Interviewer: This site mixes aromatic rings and methionines with acidic side chains and exposed backbone. How does a binder cover the greasy parts without stranding polar groups that give up their water? The target is a DUF4440 domain-containing protein from Xanthomonadales, and the binder is a nanobody, each numbered sequentially along its chain.

Target: MTTRAEILELERAFWQAMVDQQPTKAAALLPEKASMVSMYGVHHFSPAEYVAMAEQGTARVTGFSFSDEEVFFPIDDVAILTYKVRQNFEVDGKPQEMICFDSTTWAKRDGKWLAAAHTETPAQQGKPA

Starting nanobody: QVQLQESGGGLVQAGGSLRLSCAGSGRTFSLFPIAWFRQAPGKEREFVSSISSDSRSIVYRDSVKGRFTIARDNAANAVYLQMNSLKPEDTAVYYCAAGGVWVSILYWGQGTQVTVSS

Folding the sequences together gives this model.
């Protein structure tokens, strides 16, 4: 029986692989077709495409902290995780921080959970108060 | 490392048109979603338009919708912003940016100046 804690550990493993600069470890958690949805649109990619894009980016995630985590299983083989993330990253060597609202849909196939869809929205986008 | 270079800016009279290009280096450019932003002097950089890697998700800022068109040519490793019916308020440096995967971090180009005179 997969639990809330197990889904959260998988999500943390994806983020930790980004922090560790190990995109192949993150890609091992992806299905053949994964998607990202953000304010910049919708993008689909394979594990190999994820690795290629991650290796060519100049931004580097250096840390993360989750809060407000919720996990629910609309069916046994699908988990929906939502959370707030404080992420630390470097752009051209300069440290920065961003707070976002994220979701990940985890789906189990052949006994393995894979991150099928991820969304991220900055917490104070547009015109901040 | 993805590198982005904008071109096609210049001086144009109000009501005129310009076509901006965002050229990418590297074999993975076609995989990145691309957005255009602009920044007028003394103002914050603002979103203009975006296009997904497969061109199926396209977004426009309300103030440019119907006047600007974003398009993608993966064979040319480029994204274009066709700007019609230009107004003085469109005067800005225009930047293209590539979207990150999993995180919403942008990789910026160097910018191209667009000046719309009345």
């Amino acid at each position: 029986m997969t639990t809330r804690a197990e889904i959260l550990e998988l999500e943390r493993a994806f983020w930790q692989a980004m922090v560790d600069q190990q995109p192949t470890k993150a890609a091992a958690l992806l299905p053949e077709k994964a998607s990202m949805v953000s304010m910049y649109g919708v993008h689909h990619f394979s594990p190999a495409e994820y690795v290629a894009m991650a290796e060519q980016g100049t931004a580097r995630v250096t840390g993360f902290s989750f809060s407000d985590e919720e996990v629910f299983f609309p069916i046994d083989d699908v988990a929906i995780l939502t959370y707030k993330v404080r992420q630390n990253f470097e752009v051209d060597g300069k440290p920065q921080e961003m707070i976002c609202f994220d979701s990940t849909t985890w789906a189990k196939r052949d006994g393995k959970w894979l991150a099928a869809a991820h969304t991220e929205t900055p917490a104070q986008q547009g015109k901040p108060a | 490392q993805v590198q982005l270079q904008e071109s096609g800016g210049g001086l144009v009279q109000a009501g005129g048109s310009l076509r901006l290009s965002c050229a990418g280096s590297g074999r993975t450019f076609s995989l990145f979603p691309i957005a255009w932003f602009r920044q007028a002097p003394g103002k914050e950089r603002e979103f203009v338009s975006s296009i997904s890697s497969d061109s199926r998700s396209i977004v426009y800022r309300d103030s440019v919708k119907g006047r600007f068109t974003i398009a993608r040519d993966n064979a040319a490793n480029a994204v274009y912003l066709q700007m019609n019916s230009l107004k003085p308020e469109d005067t800005a440096v225009y930047y293209c940016a590539a979207g990150g995967v999993w995180v919403s971090i942008l990789y910026w180009g160097q910018g191209t100046q667009v000046t719309v005179s009345s």

Designer: We can ask that one variant at a time, comparing each with the parent sequence, the best design so far. All structures and binding effects here are model predictions, with no assay behind them.

Interviewer: In the binder's CDR3, Tyr107 lies against target Gly57, Thr58 and Ala59. How would you characterise Tyr107Asp?

Designer: Predicted binding improves, and this becomes the parent sequence. Aspartate hydrogen-bonds to the Thr58 side chain and the backbone of Thr58 and Ala59. This target loop seems to prefer a polar partner to a covering ring.

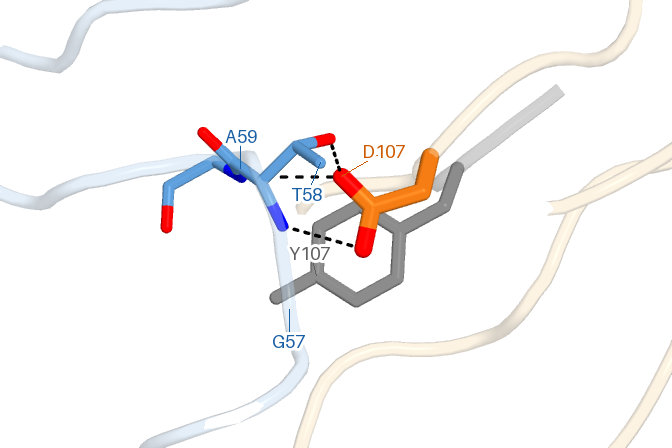
Tyr107Asp beside target Gly57, Thr58 and Ala59, with the old side chain gray, the new one orange and target residues blue. These views use one predicted model apiece and draw its polar contacts as dashes; some don't hold up in repeat predictions, and the text doesn't count them.

Interviewer: CDR3's Trp102 nestles among target Phe14, Trp15, Met18, Thr104, Ala115 and His118. Is Trp102Lys beneficial, detrimental or neutral?

Designer: Strongly detrimental, by prediction. Lysine forms a salt bridge with target Glu11 and a hydrogen bond to Thr104, but these probably cannot repay burying a charge and removing a ring from a largely hydrophobic pocket.

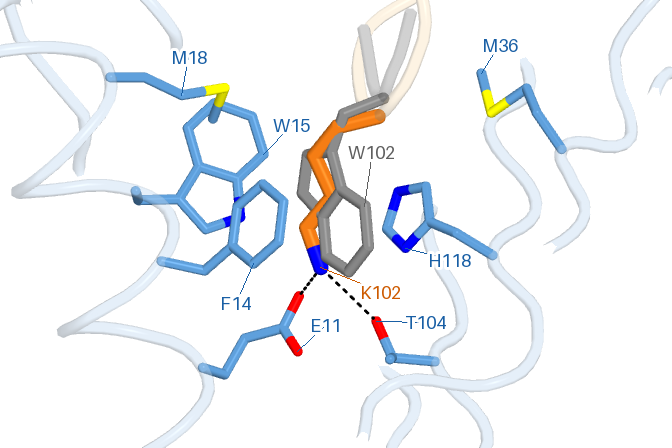
Trp102Lys among target Glu11, Phe14, Trp15, Met18, Thr104 and His118.

Interviewer: Does Trp102Tyr, in that same pocket, strengthen or weaken binding?

Designer: Neither; predicted binding stays about the same, so tryptophan remains. Tyrosine keeps the contacts with target Phe14, Trp15 and Met18 and hydrogen-bonds to Glu11, Thr104 and His118. It reaches the same polar partners as lysine, which suggests that an uncharged aromatic ring is what matters.

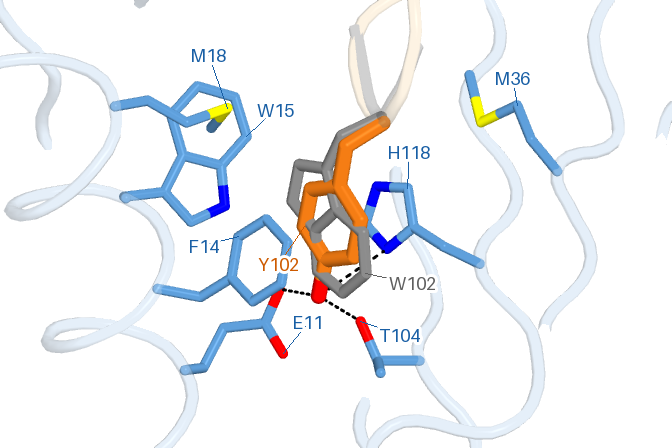
Trp102Tyr among target Glu11, Phe14, Trp15, Met18, Thr104 and His118.

Interviewer: Phe32 in CDR1 rests on target Met53. What is your estimate for Phe32Tyr?

Designer: It likely maintains binding, and we keep phenylalanine. The ring still meets Met53, and the hydroxyl bonds to that residue's backbone, perhaps only replacing a bond to water.

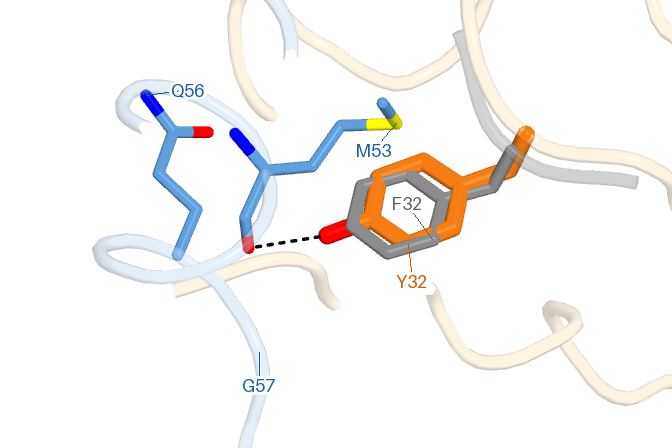
Phe32Tyr near target Met53, Gln56 and Gly57.

Interviewer: Gly26, also in CDR1, only grazes target Gln56. What comes of Gly26Thr?

Designer: Essentially unchanged binding in the model. Threonine is just as marginal a neighbour of Gln56, and the parent sequence stands.

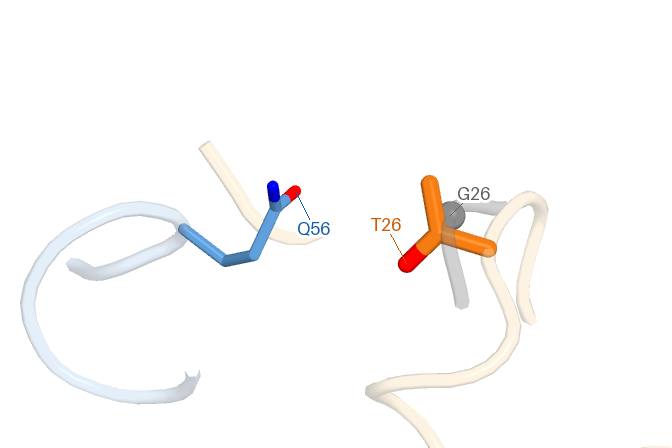
Gly26Thr near target Gln56.

Interviewer: Ser104 in CDR3 hydrogen-bonds to target Glu120 through both side chain and backbone. Which label fits Ser104Lys?

Designer: Detrimental, with a large predicted loss. Lysine keeps the backbone bond but forms no salt bridge with Glu120, lying against target Tyr40 and Met98 instead. Nearby, binder Ile105 loses target Phe89, and binder Asp107 loses its bond to Ala59. The long chain appears to unsettle the loop while sacrificing serine's hydroxyl bond.

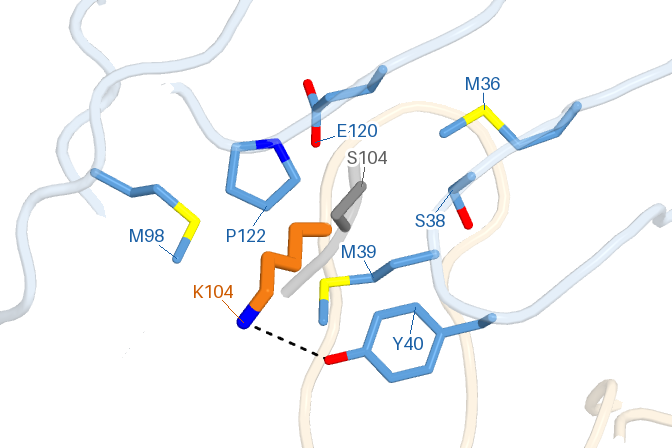
Ser104Lys among target Tyr40, Met98 and Glu120.

Interviewer: CDR3's Leu106 leans on target Tyr40. Is binding stronger or weaker with Leu106Asp?

Designer: Weaker, the model predicts. Aspartate touches Tyr40 and hydrogen-bonds to it, but the binder's framework Phe47 loses that ring, and Asp107 again loses its bond to target Ala59. Tyr40 probably favors nonpolar company here.

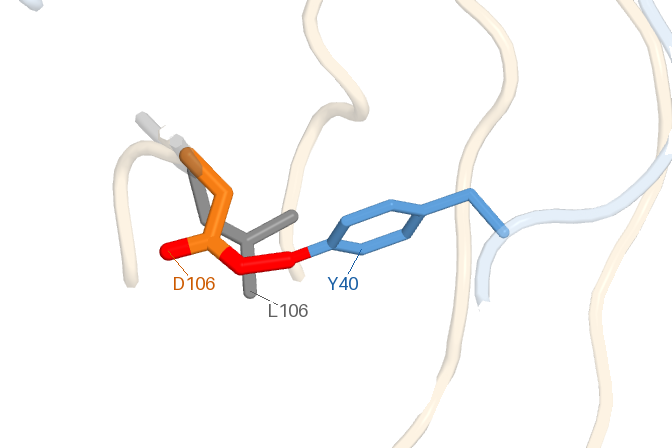
Leu106Asp beside target Tyr40.

Interviewer: Val101 in CDR3 touches target Phe45, Tyr50 and Met53, while binder Asp107 holds the Thr58 loop. How do you expect Val101Ile + Asp107Trp to fare?

Designer: It likely impairs binding. Isoleucine keeps valine's contacts and adds target His43, while tryptophan touches Thr58 without aspartate's hydrogen bonds. Losing those bonds is a plausible cause, but the two mutations are not separated.

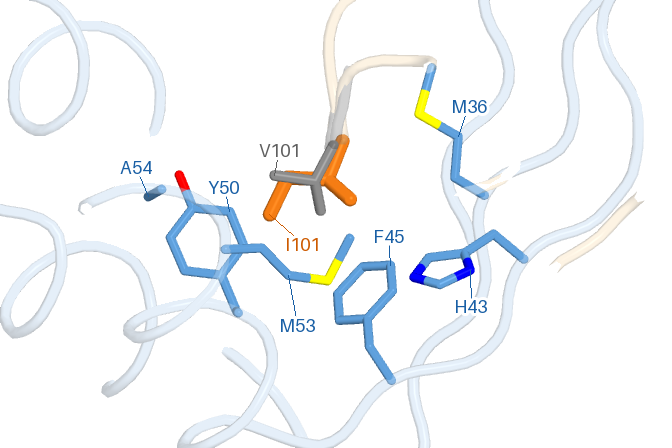
Val101Ile among target His43, Phe45, Tyr50 and Met53.

Interviewer: Arg27 in CDR1 just brushes target Gln56. Characterise Arg27His.

Designer: Predicted binding is about unchanged, so arginine stays. Histidine makes no consistent contact with the target, and there was apparently little to lose.

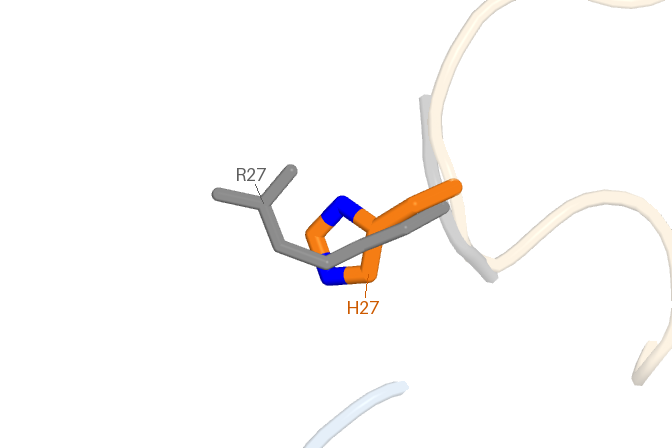
Arg27His, with no target residue close enough to be drawn.

Interviewer: Ser52 in CDR2 hardly reaches target Val42, and binder Asp107 is bonded to target Thr58 and Ala59. Choose a label for Ser52Asp + Asp107Phe.

Designer: Severely detrimental in the prediction. Asp52 remains at the fringe of Val42. Phe107 only skims Thr58, with the hydrogen bonds gone, and binder Phe47 loses target Tyr40. I suspect position 107, though this pair alone cannot settle it.

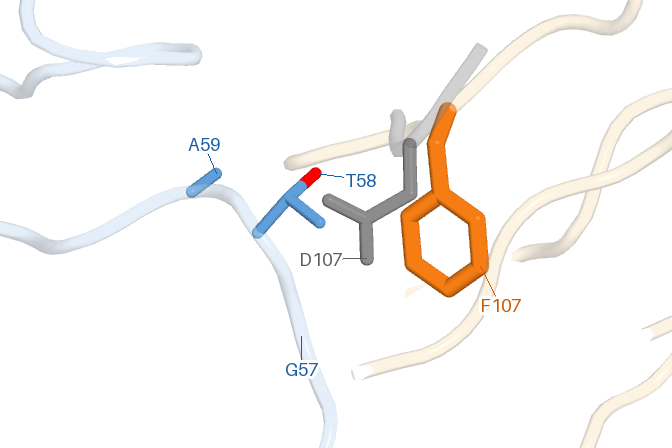
Asp107Phe beside target Gly57, Thr58 and Ala59.

Interviewer: Back at binder Gly26, on the edge of target Gln56, does Gly26Tyr strengthen or weaken binding?

Designer: Neither, as modelled, and glycine stays. The ring does settle against Gln56, but covering a polar side chain at the rim seems to earn little.

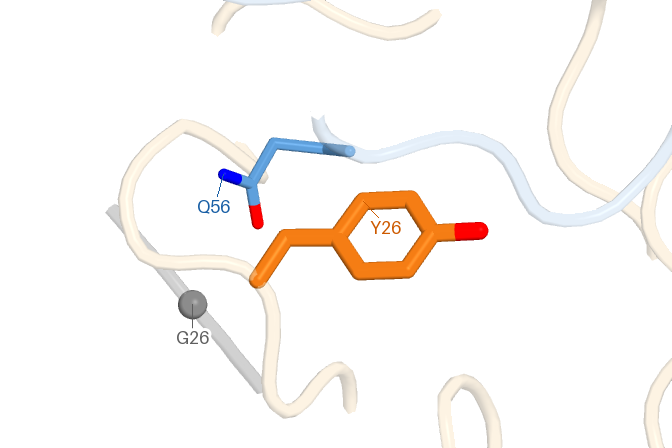
Gly26Tyr near target Gln56.

Interviewer: What is your estimate for Ser52Asp alone, where serine scarcely meets target Val42?

Designer: It likely maintains binding, and is not carried forward. The contact stays marginal. That points to Asp107Phe as the main source of the paired variant's loss.

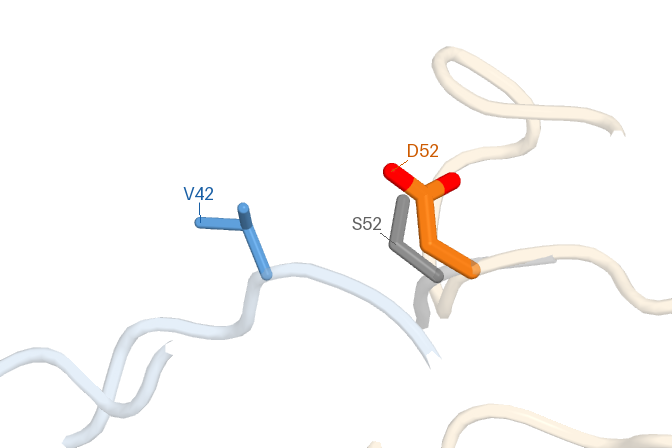
Ser52Asp near target Val42.

Interviewer: Return to binder Ser104 and its bonds to target Glu120. What happens with Ser104Pro?

Designer: Predicted binding is greatly impaired. Proline has neither a hydroxyl nor a backbone NH, and the Glu120 bonds vanish. It bonds through its backbone to target Tyr40 and touches Met98, while binder Trp102 loses its backbone bond to His118 and binder Val103 loses Met18. The disruption seems to spread along CDR3.

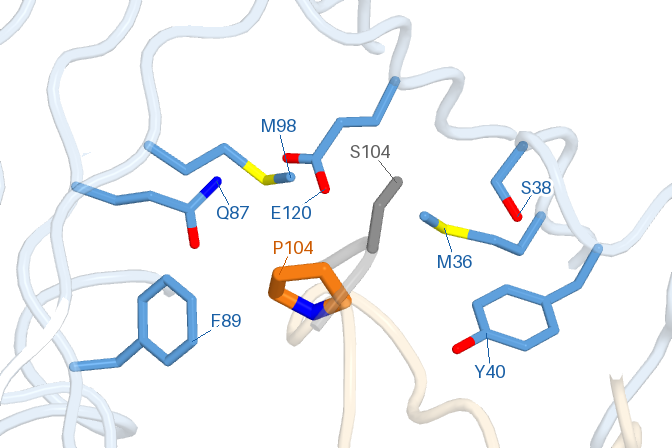
Ser104Pro among target Tyr40, Met98 and Glu120.

Interviewer: Pro33 in CDR1 contacts target His43, and Ile105 in CDR3 contacts target Ala59 and Phe89. How would you label Pro33Leu + Ile105Leu?

Designer: Beneficial, by prediction, and both enter the parent sequence. Leu33 reaches target Tyr40 and Gly41, while Leu105 keeps isoleucine's partners and adds Met98. Binder Ser57 also gains a hydrogen bond to the backbone of target Val42. Fuller nonpolar coverage may explain the gain, but neither mutation can be credited alone.

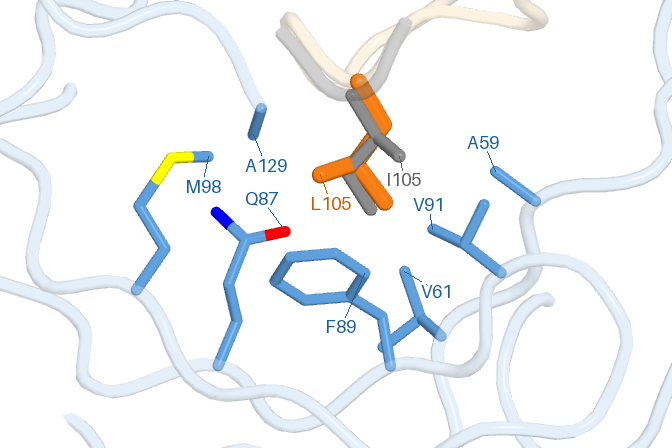
Ile105Leu among target Ala59, Phe89 and Met98.

Interviewer: In this parent sequence, Ser104 still bonds to target Glu120. Would Ser104Trp strengthen or weaken binding?

Designer: It is predicted to weaken it. Tryptophan lies against target Tyr40 and Glu120 and keeps the backbone bond, but the side-chain bond is lost. Lysine, proline and tryptophan all give that up, suggesting that a small hydroxyl suits this spot.

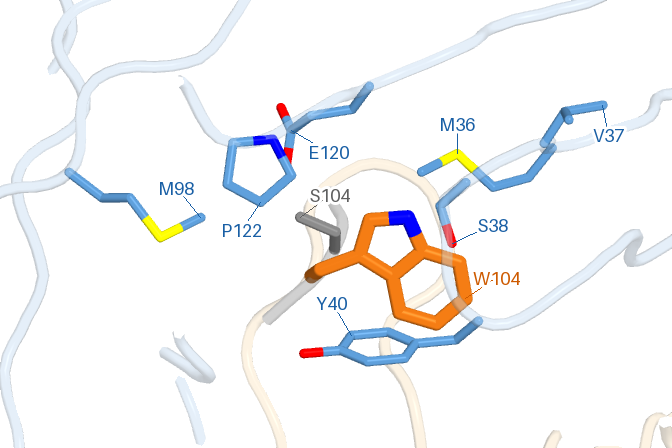
Ser104Trp among target Tyr40, Met98 and Glu120.

Interviewer: Leu31 in CDR1 sits against target Glu49 and Met53, its backbone bonded to His43. Your estimate for Leu31His?

Designer: It likely impairs binding. Histidine keeps the same partners, so the contacts do not explain the loss. A more polar ring may simply suit Met53 less well.

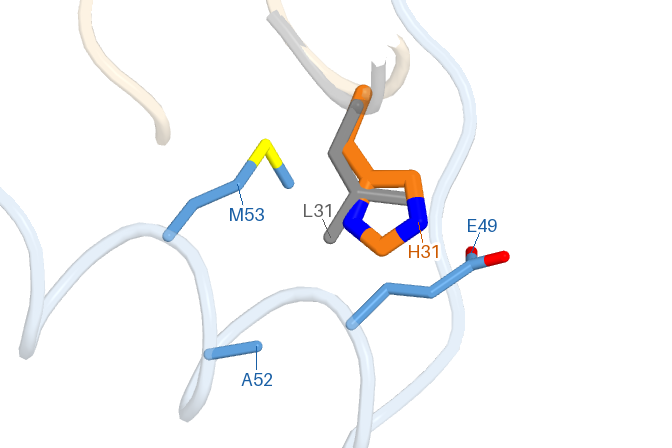
Leu31His beside target Glu49, Ala52 and Met53.

Interviewer: Gly99 in CDR3 has no consistent contact with the target. How would you characterise Gly99Val?

Designer: Predicted binding improves greatly, and valine joins the parent sequence. It meets target Tyr40, as binder Ser50 and Ser104 now do, and binder Val101 gains target His43, although a few contacts elsewhere slip. Valine probably fills a gap beside the tyrosine ring, and may also stiffen the loop.

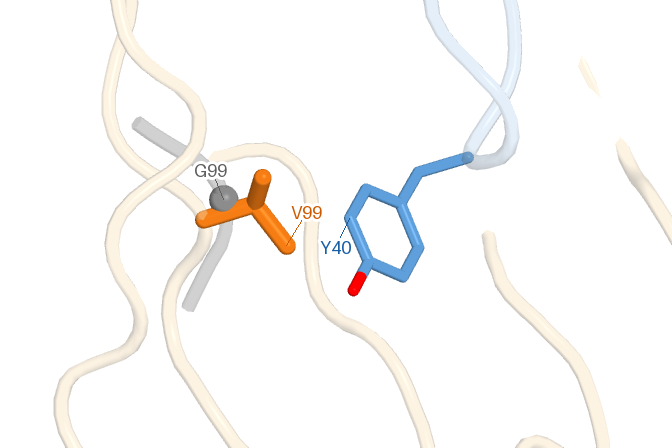
Gly99Val beside target Tyr40.

Interviewer: Binder Leu105 now rests against target Ala59, Arg60 and Phe89. Is Leu105Gly beneficial, detrimental or neutral?

Designer: Detrimental, the model says, so leucine stays. Glycine loses Arg60 and Phe89 and only grazes target Ala59 and Ala129. Removing the side chain presumably uncovers a hydrophobic patch and loosens the loop.

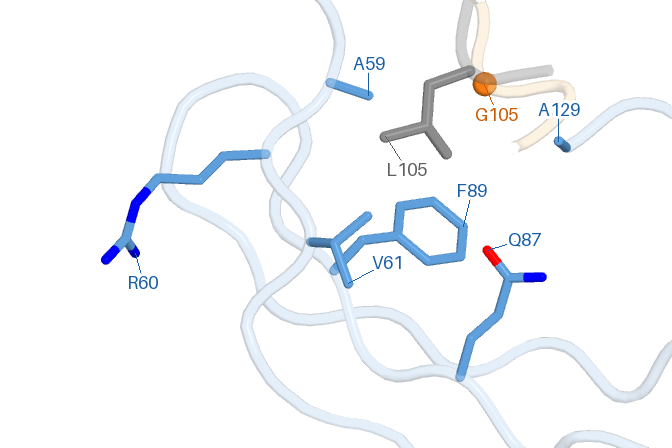
Leu105Gly among target Ala59, Arg60, Phe89 and Ala129.

Interviewer: Which design comes out best overall?

Designer: The one carrying Pro33Leu + Gly99Val + Ile105Leu + Tyr107Asp. Its predicted binding is far better than the starting nanobody's, and its interface is modelled with confidence.

Final nanobody: QVQLQESGGGLVQAGGSLRLSCAGSGRTFSLFLIAWFRQAPGKEREFVSSISSDSRSIVYRDSVKGRFTIARDNAANAVYLQMNSLKPEDTAVYYCAAVGVWVSLLDWGQGTQVTVSS

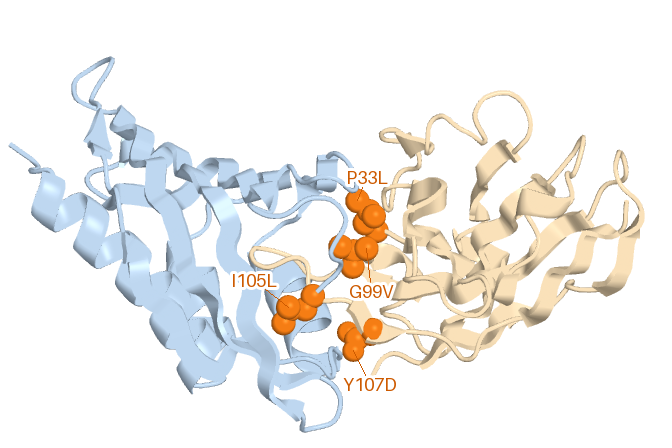
The final complex, with the target pale blue, the binder pale orange and side chains that differ from the start as orange spheres.

Interviewer: What does this target want from a binder?

Designer: The predictions favor a CDR3 that matches each patch in turn. Binder position 102 needs an aromatic ring, tryptophan or tyrosine, in the pocket lined by target Phe14, Trp15 and Met18, with valines on either side making further nonpolar contacts. Target Tyr40 is best surrounded by hydrophobic side chains, notably binder Val99 and Leu106, joined by Leu33, Phe37 and Phe47. Leucine suits binder position 105, against target Phe89, and position 31, against Met53.

The favored polar residues are small: binder Ser104 for target Glu120, and binder Asp107 for the loop at Thr58 and Ala59. The predictions argue against charge at binder positions 102 and 106, bulk or proline at 104, glycine at 105 and aromatic rings at 107. The mutations tried at peripheral positions 26, 27 and 52 make little difference. An extra hydrogen bond or salt bridge is not enough in itself: polar groups seem to pay where the target offers well-placed partners and no good hydrophobic contact is sacrificed.